The target was a HEPN domain-containing protein from Bacillota.

Target sequence: MHIWMVLSLKILWRKESLFMSTIYSRSLVMFEQSKNALGKIADDDAYLDVACFEAQQAIEFLMKAILMEYGIPYNRTHDIRYLLNLLIETGFEFDKQDSLDLLADTITNWEQGSRYGKGIRVSVQTVQRVHNIYLSLNEAFLKIQEKNNL

Starting minibinder sequence: NSSSFDLSSAEINEEFAEEFEEIFGEELEELEEMAEELAKSGEISEEQLAELEELFEDVKEEFEFFMDDLQ

Backbone model:
Amino acid sequence: MHIWMVLSLKILWRKESLFMSTIYSRSLVMFEQSKNALGKIADDDAYLDVACFEAQQAIEFLMKAILMEYGIPYNRTHDIRYLLNLLIETGFEFDKQDSLDLLADTITNWEQGSRYGKGIRVSVQTVQRVHNIYLSLNEAFLKIQEKNNL
Amino acid sequence: NSSSFDLSSAEINEEFAEEFEEIFGEELEELEEMAEELAKSGEISEEQLAELEELFEDVKEEFEFFMDDLQ
């Protein structure tokens, strides 16, 4: 009884650790790439579209990492509004929550517009606001992990 | 904020798949052998062994869904 329970818990814990570290790493890469692309706009306006797409990806993957930390299942999606609604239901709070609520549908469209080659009409300032939302989410995520990791 | 990551998205996905196969390909075999020995000794039942094997399959299925989500 105890031994097979221990084996089952070890398998589940290792799976969750591996999946969590992977999706969080993906969010960090996308955030760095979005910041880098934003810095290249003077060279080519197309980098604004890239920065938007990568910012959407960074937010999406970070929100999924947070949901995984709470043990909340989520559907395969790029819909930031959907993910935000799930986060709110957990009681998760962060400083830029009102900003994310305002921009959730806009950020969602950045994935669709970039993927299908449609123009994205957004200011540099809007992308910078999304980068600040990412930092706020990441700060809150790291605090939760520190508290849970013991 | 972390500058230690030089990996691309594709490289992260490849490393994840490799690590999953190492952990769950090799370690699942070791755990399955251990579970069979425990069933022979009577420490776990045949029903408990079947539950553990189902967990291994569920983990493999979750891996496939997760890989698709990272695409």
């Amino acid at each position: 009884m105890h031994i097979w329970m221990v084996l089952s818990l070890k398998i589940l814990w290792r799976k969750e650790s591996l999946f969590m570290s992977t999706i969080y790493s993906r969010s960090l890469v996308m955030f760095e790439q979005s910041k880098n692309a934003l810095g290249k706009i003077a060279d080519d306006d197309a980098y604004l579209d890239v920065a938007c797409f990568e910012a959407q990806q960074a937010i999406e993957f970070l929100m999924k990492a947070i949901l995984m930390e709470y043990g909340i299942p989520y559907n395969r999606t790029h819909d930031i509004r959907y993910l935000l609604n799930l986060l709110i239901e957990t009681g998760f709070e962060f400083d830029k929550q009102d900003s994310l609520d305002l921009l959730a549908d806009t950020i969602t469209n950045w994935e669709q517009g970039s993927r299908y080659g449609k123009g994205i009409r957004v200011s540099v300032q809007t992308v910078q606001r999304v980068h600040n939302i990412y930092l706020s989410l990441n700060e809150a995520f790291l605090k939760i992990q520190e508290k849970n990791n013991l | 904020n972390s500058s230690s990551f030089d990996l691309s998205s594709a490289e992260i996905n490849e490393e994840f798949a490799e690590e999953f196969e190492e952990i769950f390909g090799e370690e699942l075999e070791e755990l399955e052998e251990m579970a069979e020995e425990l069933a022979k000794s009577g420490e776990i039942s045949e029903e408990q062994l079947a539950e553990l094997e189902e967990l291994f399959e569920d983990v493999k299925e979750e891996f496939e869904f997760f890989m698709d989500d990272l695409q």

All structures and binding effects described here came from computation, not from experiment.

## Variant 1: p.Leu70Ala

The binder mutation p.Leu70Ala was expected to reduce affinity sharply relative to the starting design, which remained the template. Leu70, at the end of helix 2, had hydrogen-bonded through its backbone to target Arg26. Alanine has the same backbone, yet no reliable pose emerged, suggesting that leucine's bulk helped seat this end.

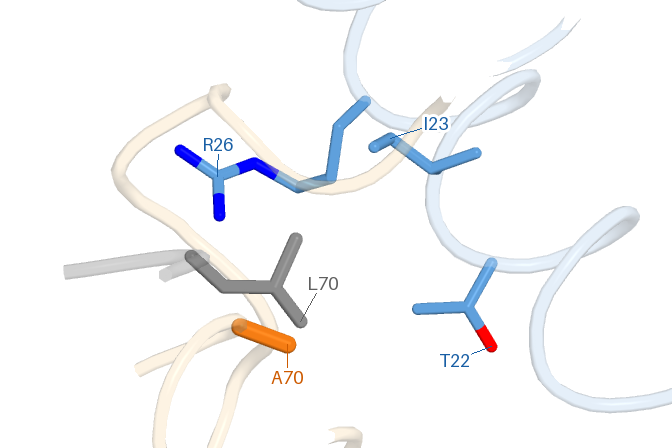
p.Leu70Ala beside target Thr22, Ile23 and Arg26, with the old side chain gray, the new one orange and target residues blue. Only one of the repeated predictions is pictured each time, with dashes for its possible hydrogen bonds; some don't hold up in repeat predictions, and the text doesn't count them.

## Variant 2: p.Phe66Asp and p.Asp69Thr

Combining p.Phe66Asp and p.Asp69Thr made the design far less likely to bind, by the model, and left its placement uncertain. In helix 2, Phe66 had covered target Phe19, Thr22 and Ile23, while Asp69 formed a salt bridge with target Lys64. Putting a charge on that largely nonpolar patch, removing the bridge, or both could have been responsible.

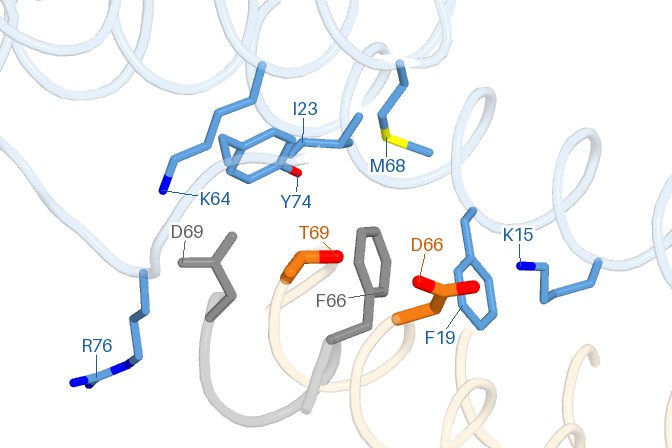
p.Phe66Asp and p.Asp69Thr near target Phe19, Ile23, Lys64 and Arg76.

## Variant 3: p.Ser2Ile

With p.Ser2Ile, predicted affinity stayed about the same, and the template was unchanged. Neither serine nor isoleucine at this loop position made lasting contact with the target. Elsewhere, binder Phe5 reached target Gln33, while binder Ser9 lost its hydrogen bond to target Arg26.

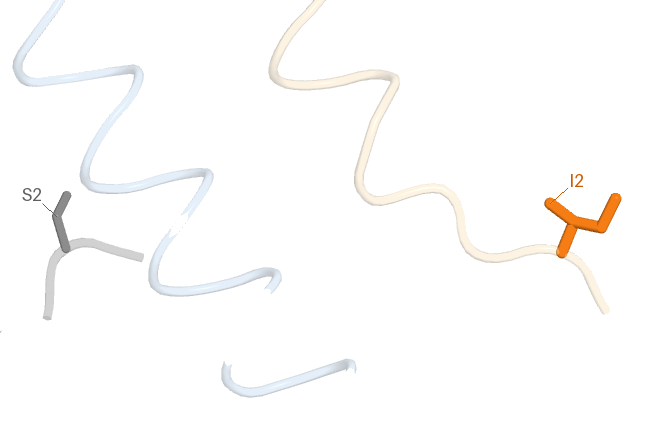
p.Ser2Ile, with no target residue near enough to draw.

## Variant 4: p.Glu19Ser and p.Met34Glu

The helix 1 pair p.Glu19Ser and p.Met34Glu was expected to reduce affinity. The short Ser19 no longer reached target Leu18, whereas Glu34 kept methionine's contact with target Leu7 and added a salt bridge to target Lys10. The binder also shifted, drawing its Phe16 off target Leu18. The new bridge apparently could not offset the losses.

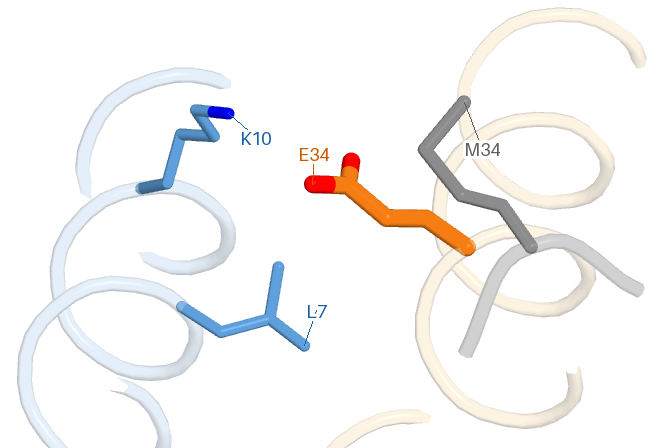
p.Met34Glu beside target Leu7 and Lys10.

## Variant 5: p.Ser9Trp and p.Glu27Tyr

By the model, a design carrying p.Ser9Trp and p.Glu27Tyr was much less likely to bind. Along helix 1, Ser9 had hydrogen-bonded to target Arg26, and Glu27 had paired with target Arg14. Tryptophan may have crowded the first site, and tyrosine removed the charge at the second, but without a dependable pose the cause stayed unclear.

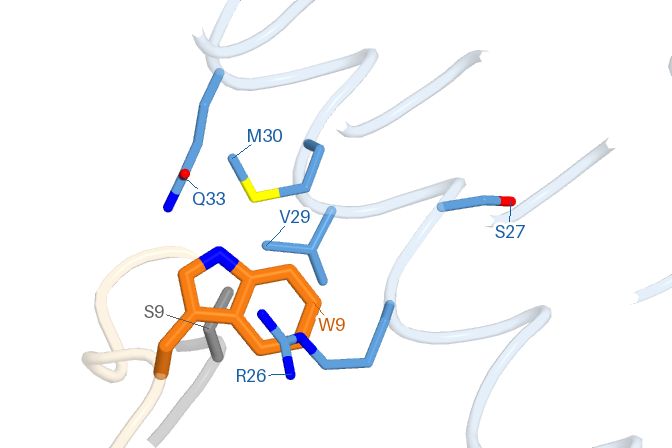
p.Ser9Trp near target Arg26, Val29, Met30 and Gln33.

## Variant 6: p.Ser3Gln and p.Leu7Phe

Together, p.Ser3Gln and p.Leu7Phe were expected to reduce affinity greatly. Both sat in the binder's opening loop, where Ser3 had no stable partner and Leu7 only grazed target Val29. The variant could not be placed with confidence, a result these sparse contacts did not explain.

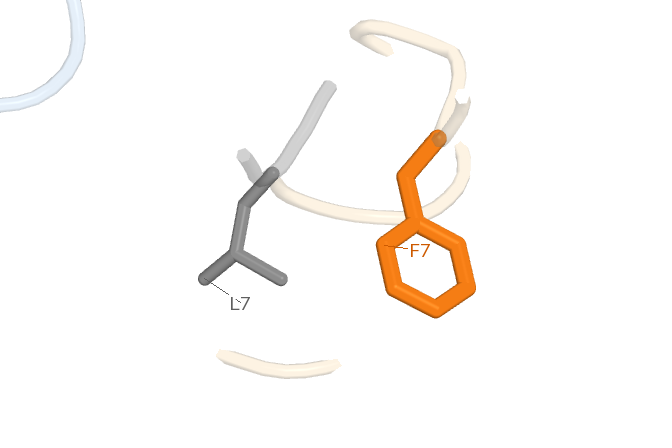
p.Leu7Phe, with no target residue within drawing range.

## Variant 7: p.Glu43Gln and p.Glu62Asp

The pair p.Glu43Gln and p.Glu62Asp was expected to enhance affinity, and this variant became the template. Position 43, in the loop between the helices, had no lasting contact before or after. In helix 2, the shorter Asp62 preserved the salt bridge to target Lys15 and now rested against target Phe19.

Binder Phe24 also gained target Ile11, although binder Leu38 and Leu52 lost contacts near the target's N-terminus. A better fit at position 62 was plausible, but neither mutation was tested alone.

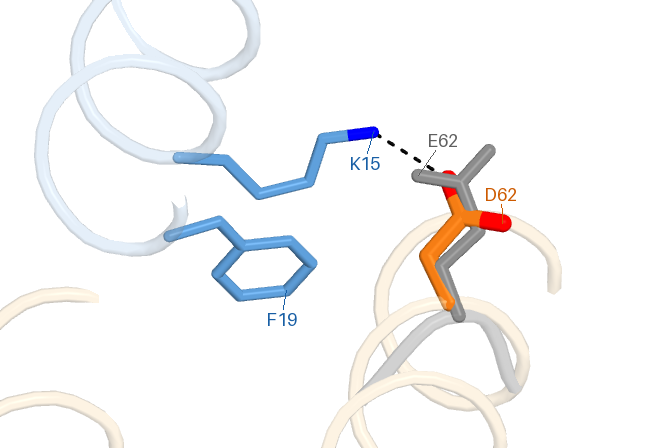
p.Glu62Asp beside target Lys15 and Phe19.

## Variant 8: p.Ile12Trp

Introducing p.Ile12Trp left the design less likely to bind than the new template, by the model. In helix 1, tryptophan touched target Ser25, Arg26 and Val29, just as isoleucine had. Binder Leu38 and Leu52 recovered their contacts, while binder Ser9, Glu19 and Phe24 lost some. The large ring may have disturbed the helix's fit without finding new partners.

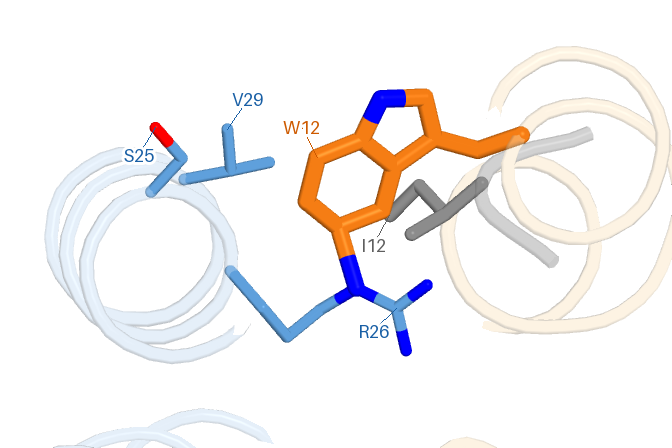
p.Ile12Trp against target Ser25, Arg26 and Val29.

## Variant 9: p.Phe20Leu and p.Ile23Glu

A large reduction in affinity was expected from p.Phe20Leu with p.Ile23Glu, both in helix 1. Phe20 had lain against target Leu18 and Phe19; leucine kept the former but traded the latter for target Thr22. Binder position 23 only brushed target Arg14 in either form. The pose moved, separating binder Ser9 from target Arg26. Losing the contact between aromatic rings was a possible cause, though the added charge could not be ruled out.

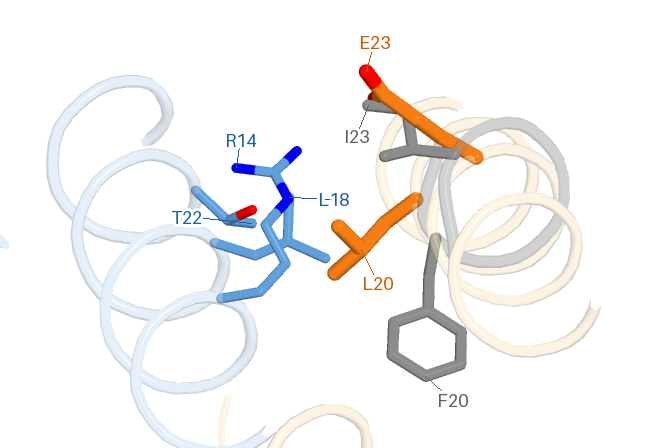
p.Phe20Leu and p.Ile23Glu near target Arg14, Leu18 and Thr22.

## Variant 10: p.Phe5Tyr and p.Asp69Asn

With p.Phe5Tyr and p.Asp69Asn, the model found binding far less likely and gave no trustworthy pose. The template's loop residue Phe5 had touched target Glu32. Its Asp69, though close to the like-charged target Glu60, had bridged to target Lys64 and hydrogen-bonded to target Tyr74. Neutral asparagine cannot form that salt bridge, echoing variant 2, but both variants carried a second mutation.

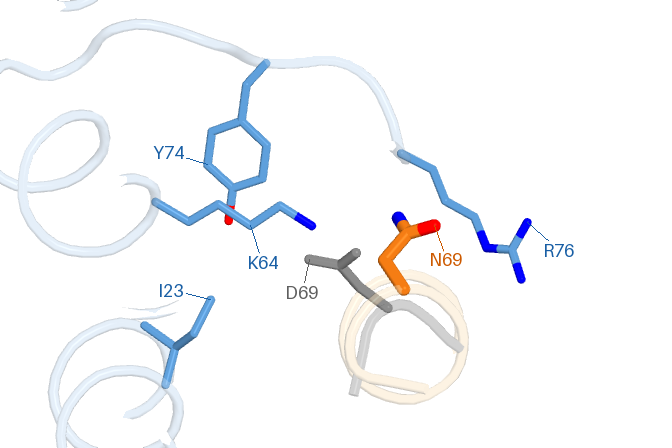
p.Asp69Asn among target Ile23, Lys64, Tyr74 and Arg76.

## Variant 11: p.Leu38Tyr

On its own, p.Leu38Tyr was expected to reduce affinity severely. Leu38, late in helix 1, had only skimmed target Trp4, and the variant had no convincing pose. So light a contact explained little, though the larger ring might have upset the binder's own packing.

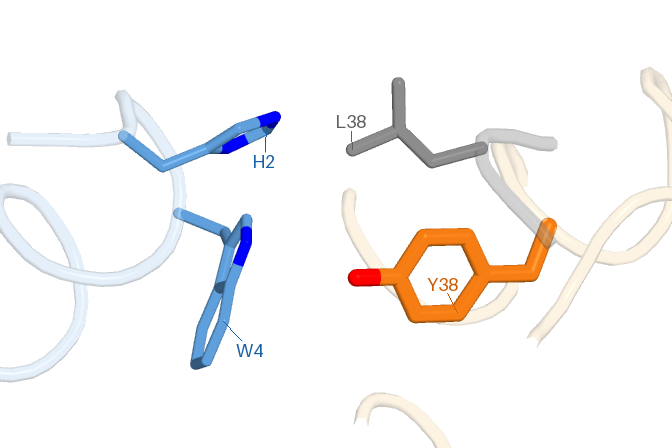
p.Leu38Tyr near target His2 and Trp4.

## Variant 12: p.Glu27Met

The mutation p.Glu27Met made the design more likely to bind, by the model, and was carried into the template. Glu27 in helix 1 had formed a salt bridge with target Arg14; methionine instead lay along target Arg14 and Lys15. Both have long hydrocarbon stems beneath their charged tips, which probably suited a flexible nonpolar partner.

The binder also repositioned. Its Phe16 gained target Arg26 and its Phe20 gained target Thr22, while its Ser9 let go of target Arg26.

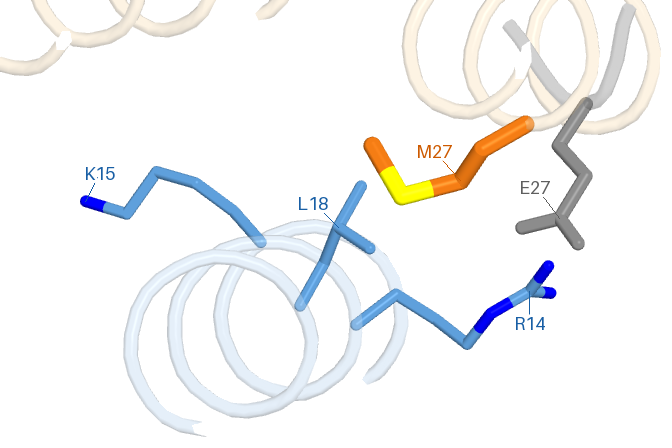
p.Glu27Met beside target Arg14, Lys15 and Leu18.

## Variant 13: p.Glu30Ala

Against this template, p.Glu30Ala was expected to reduce affinity steeply. Glu30, about a helical turn from Met27, had held a salt bridge to target Arg14, whereas alanine found no stable partner. Binder Met27 also lost target Lys15, and binder Leu31 lost target Lys10. With position 27 now neutral, Glu30 seemed to supply the charge that anchored this stretch.

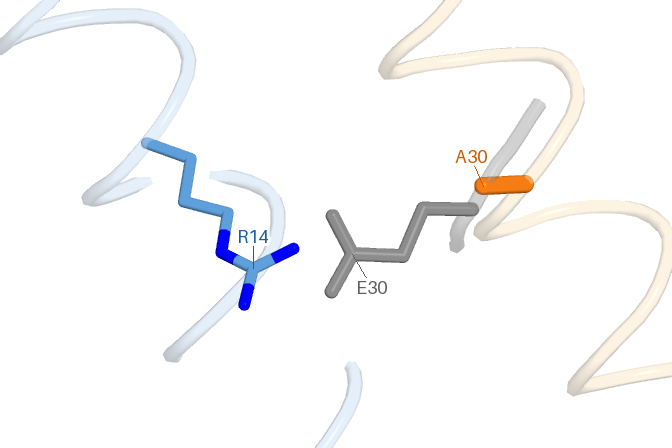
p.Glu30Ala beside target Arg14.

## Variant 14: p.Leu31Ile and p.Asp62Glu

Pairing p.Leu31Ile with p.Asp62Glu made binding much less likely, by the model, and left the pose unresolved. Leu31 in helix 1 had nestled among target Lys10, Ile11 and Arg14, where isoleucine, branching closer to the backbone, may have fitted poorly. The other mutation restored the longer acid opposite target Lys15 and Phe19. Their effects could not be separated.

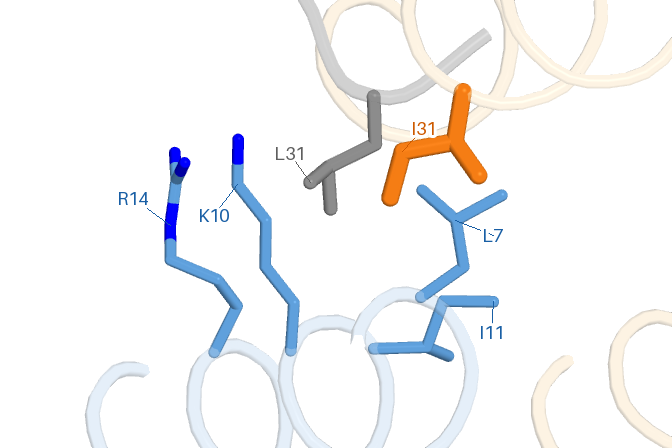
p.Leu31Ile among target Leu7, Lys10, Ile11 and Arg14.

## Variant 15: p.Leu52Met

Expected affinity fell heavily with p.Leu52Met. Leu52 in helix 2 had rested against target Ser8, and no credible arrangement emerged with methionine. That contact alone did not account for the drop, but leucine's compact, branched shape may have mattered.

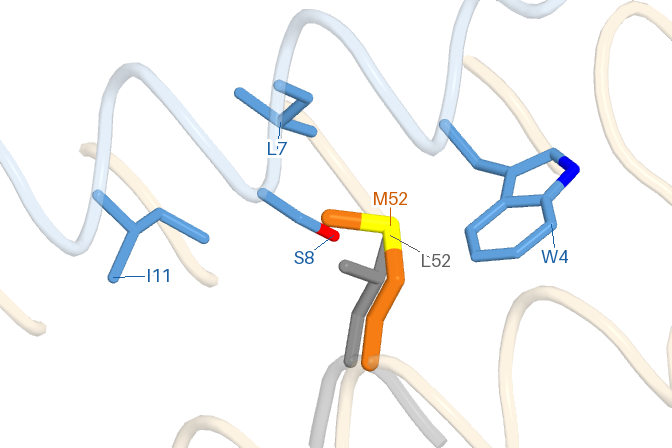
p.Leu52Met near target Trp4, Leu7, Ser8 and Ile11.

## Variant 16: p.Ile23Glu and p.Phe63Asn

Together, p.Ile23Glu and p.Phe63Asn were expected to enhance affinity, and both joined the template. Binder Glu23 kept isoleucine's contact with target Leu18, while Asn63 in helix 2 largely gave up phenylalanine's contact with target Phe19. Elsewhere, binder Met34 met target Lys10, and binder Asp68 settled against target Arg76.

The contacts at the mutated sites did not explain the gain. Glu23 was evidently acceptable here, which cast suspicion on p.Phe20Leu in variant 9, although the template had since changed.

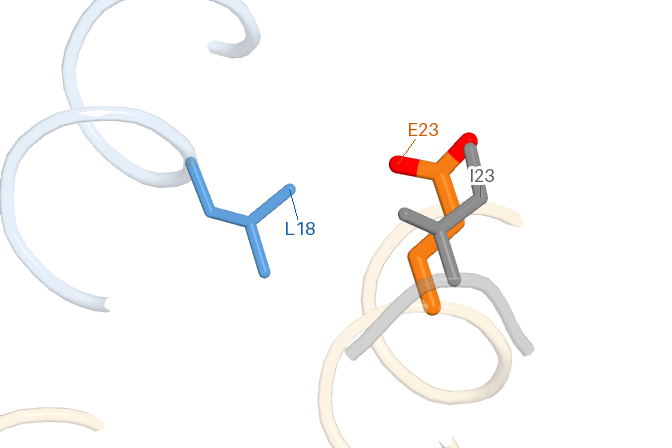
p.Ile23Glu beside target Leu18.

## Variant 17: p.Phe66Val

By the model, p.Phe66Val left the design far less likely to bind. The Phe66 ring had spanned target Phe19, Thr22, Ile23 and Met68, of which valine reached only Phe19. Binder Asp69 also lost its hydrogen bond to target Tyr74, and new contacts elsewhere did not compensate. In keeping with variant 2, this patch appeared to need a side chain both large and nonpolar.

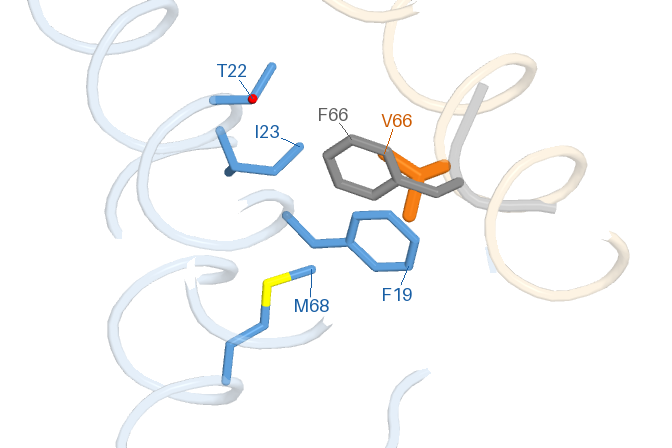
p.Phe66Val near target Phe19, Thr22, Ile23 and Met68.

## The final design

Variant 16 was the best overall and, by the model, far more likely to bind than the starting design. It carried p.Ile23Glu, p.Glu27Met, p.Glu43Gln, p.Glu62Asp and p.Phe63Asn, and its interface was predicted with confidence.

Final sequence: NSSSFDLSSAEINEEFAEEFEEEFGEMLEELEEMAEELAKSGQISEEQLAELEELFEDVKEDNEFFMDDLQ

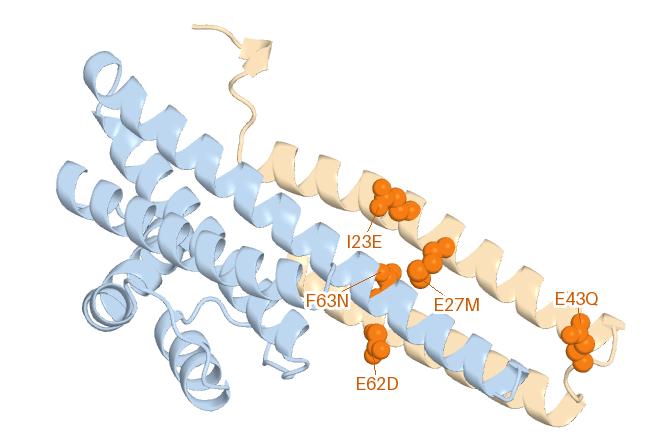
The final complex, with the target pale blue, the binder pale orange and side chains that differ from the start as orange spheres.

## What this target wants from a binder

The predictions favored aromatic rings at the heart of the interface. Binder Phe66 was the clearest case, and binder Phe20 and Phe24 joined it around target Phe19, with binder Phe16 against target Ser25, Arg26 and Val29. Leucine was favored at binder positions 38, 52 and 70, and less certainly at 31.

Around the target's basic residues, the predictions favored a mix of nonpolar contact and opposite charge. Binder Met27 lay along target Arg14 and Lys15, while binder Glu30 and Asp62 paired with their charges. Binder Asp68 and Asp69 likewise met target Arg76 and Lys64, though neither was tested alone.

The changes to avoid, on these predictions, were shrinking binder Phe66 or Leu70, removing the acid at position 30, and adding bulky rings at 12 or 38. Even the mild exchange of leucine for methionine at 52 was strongly disfavored.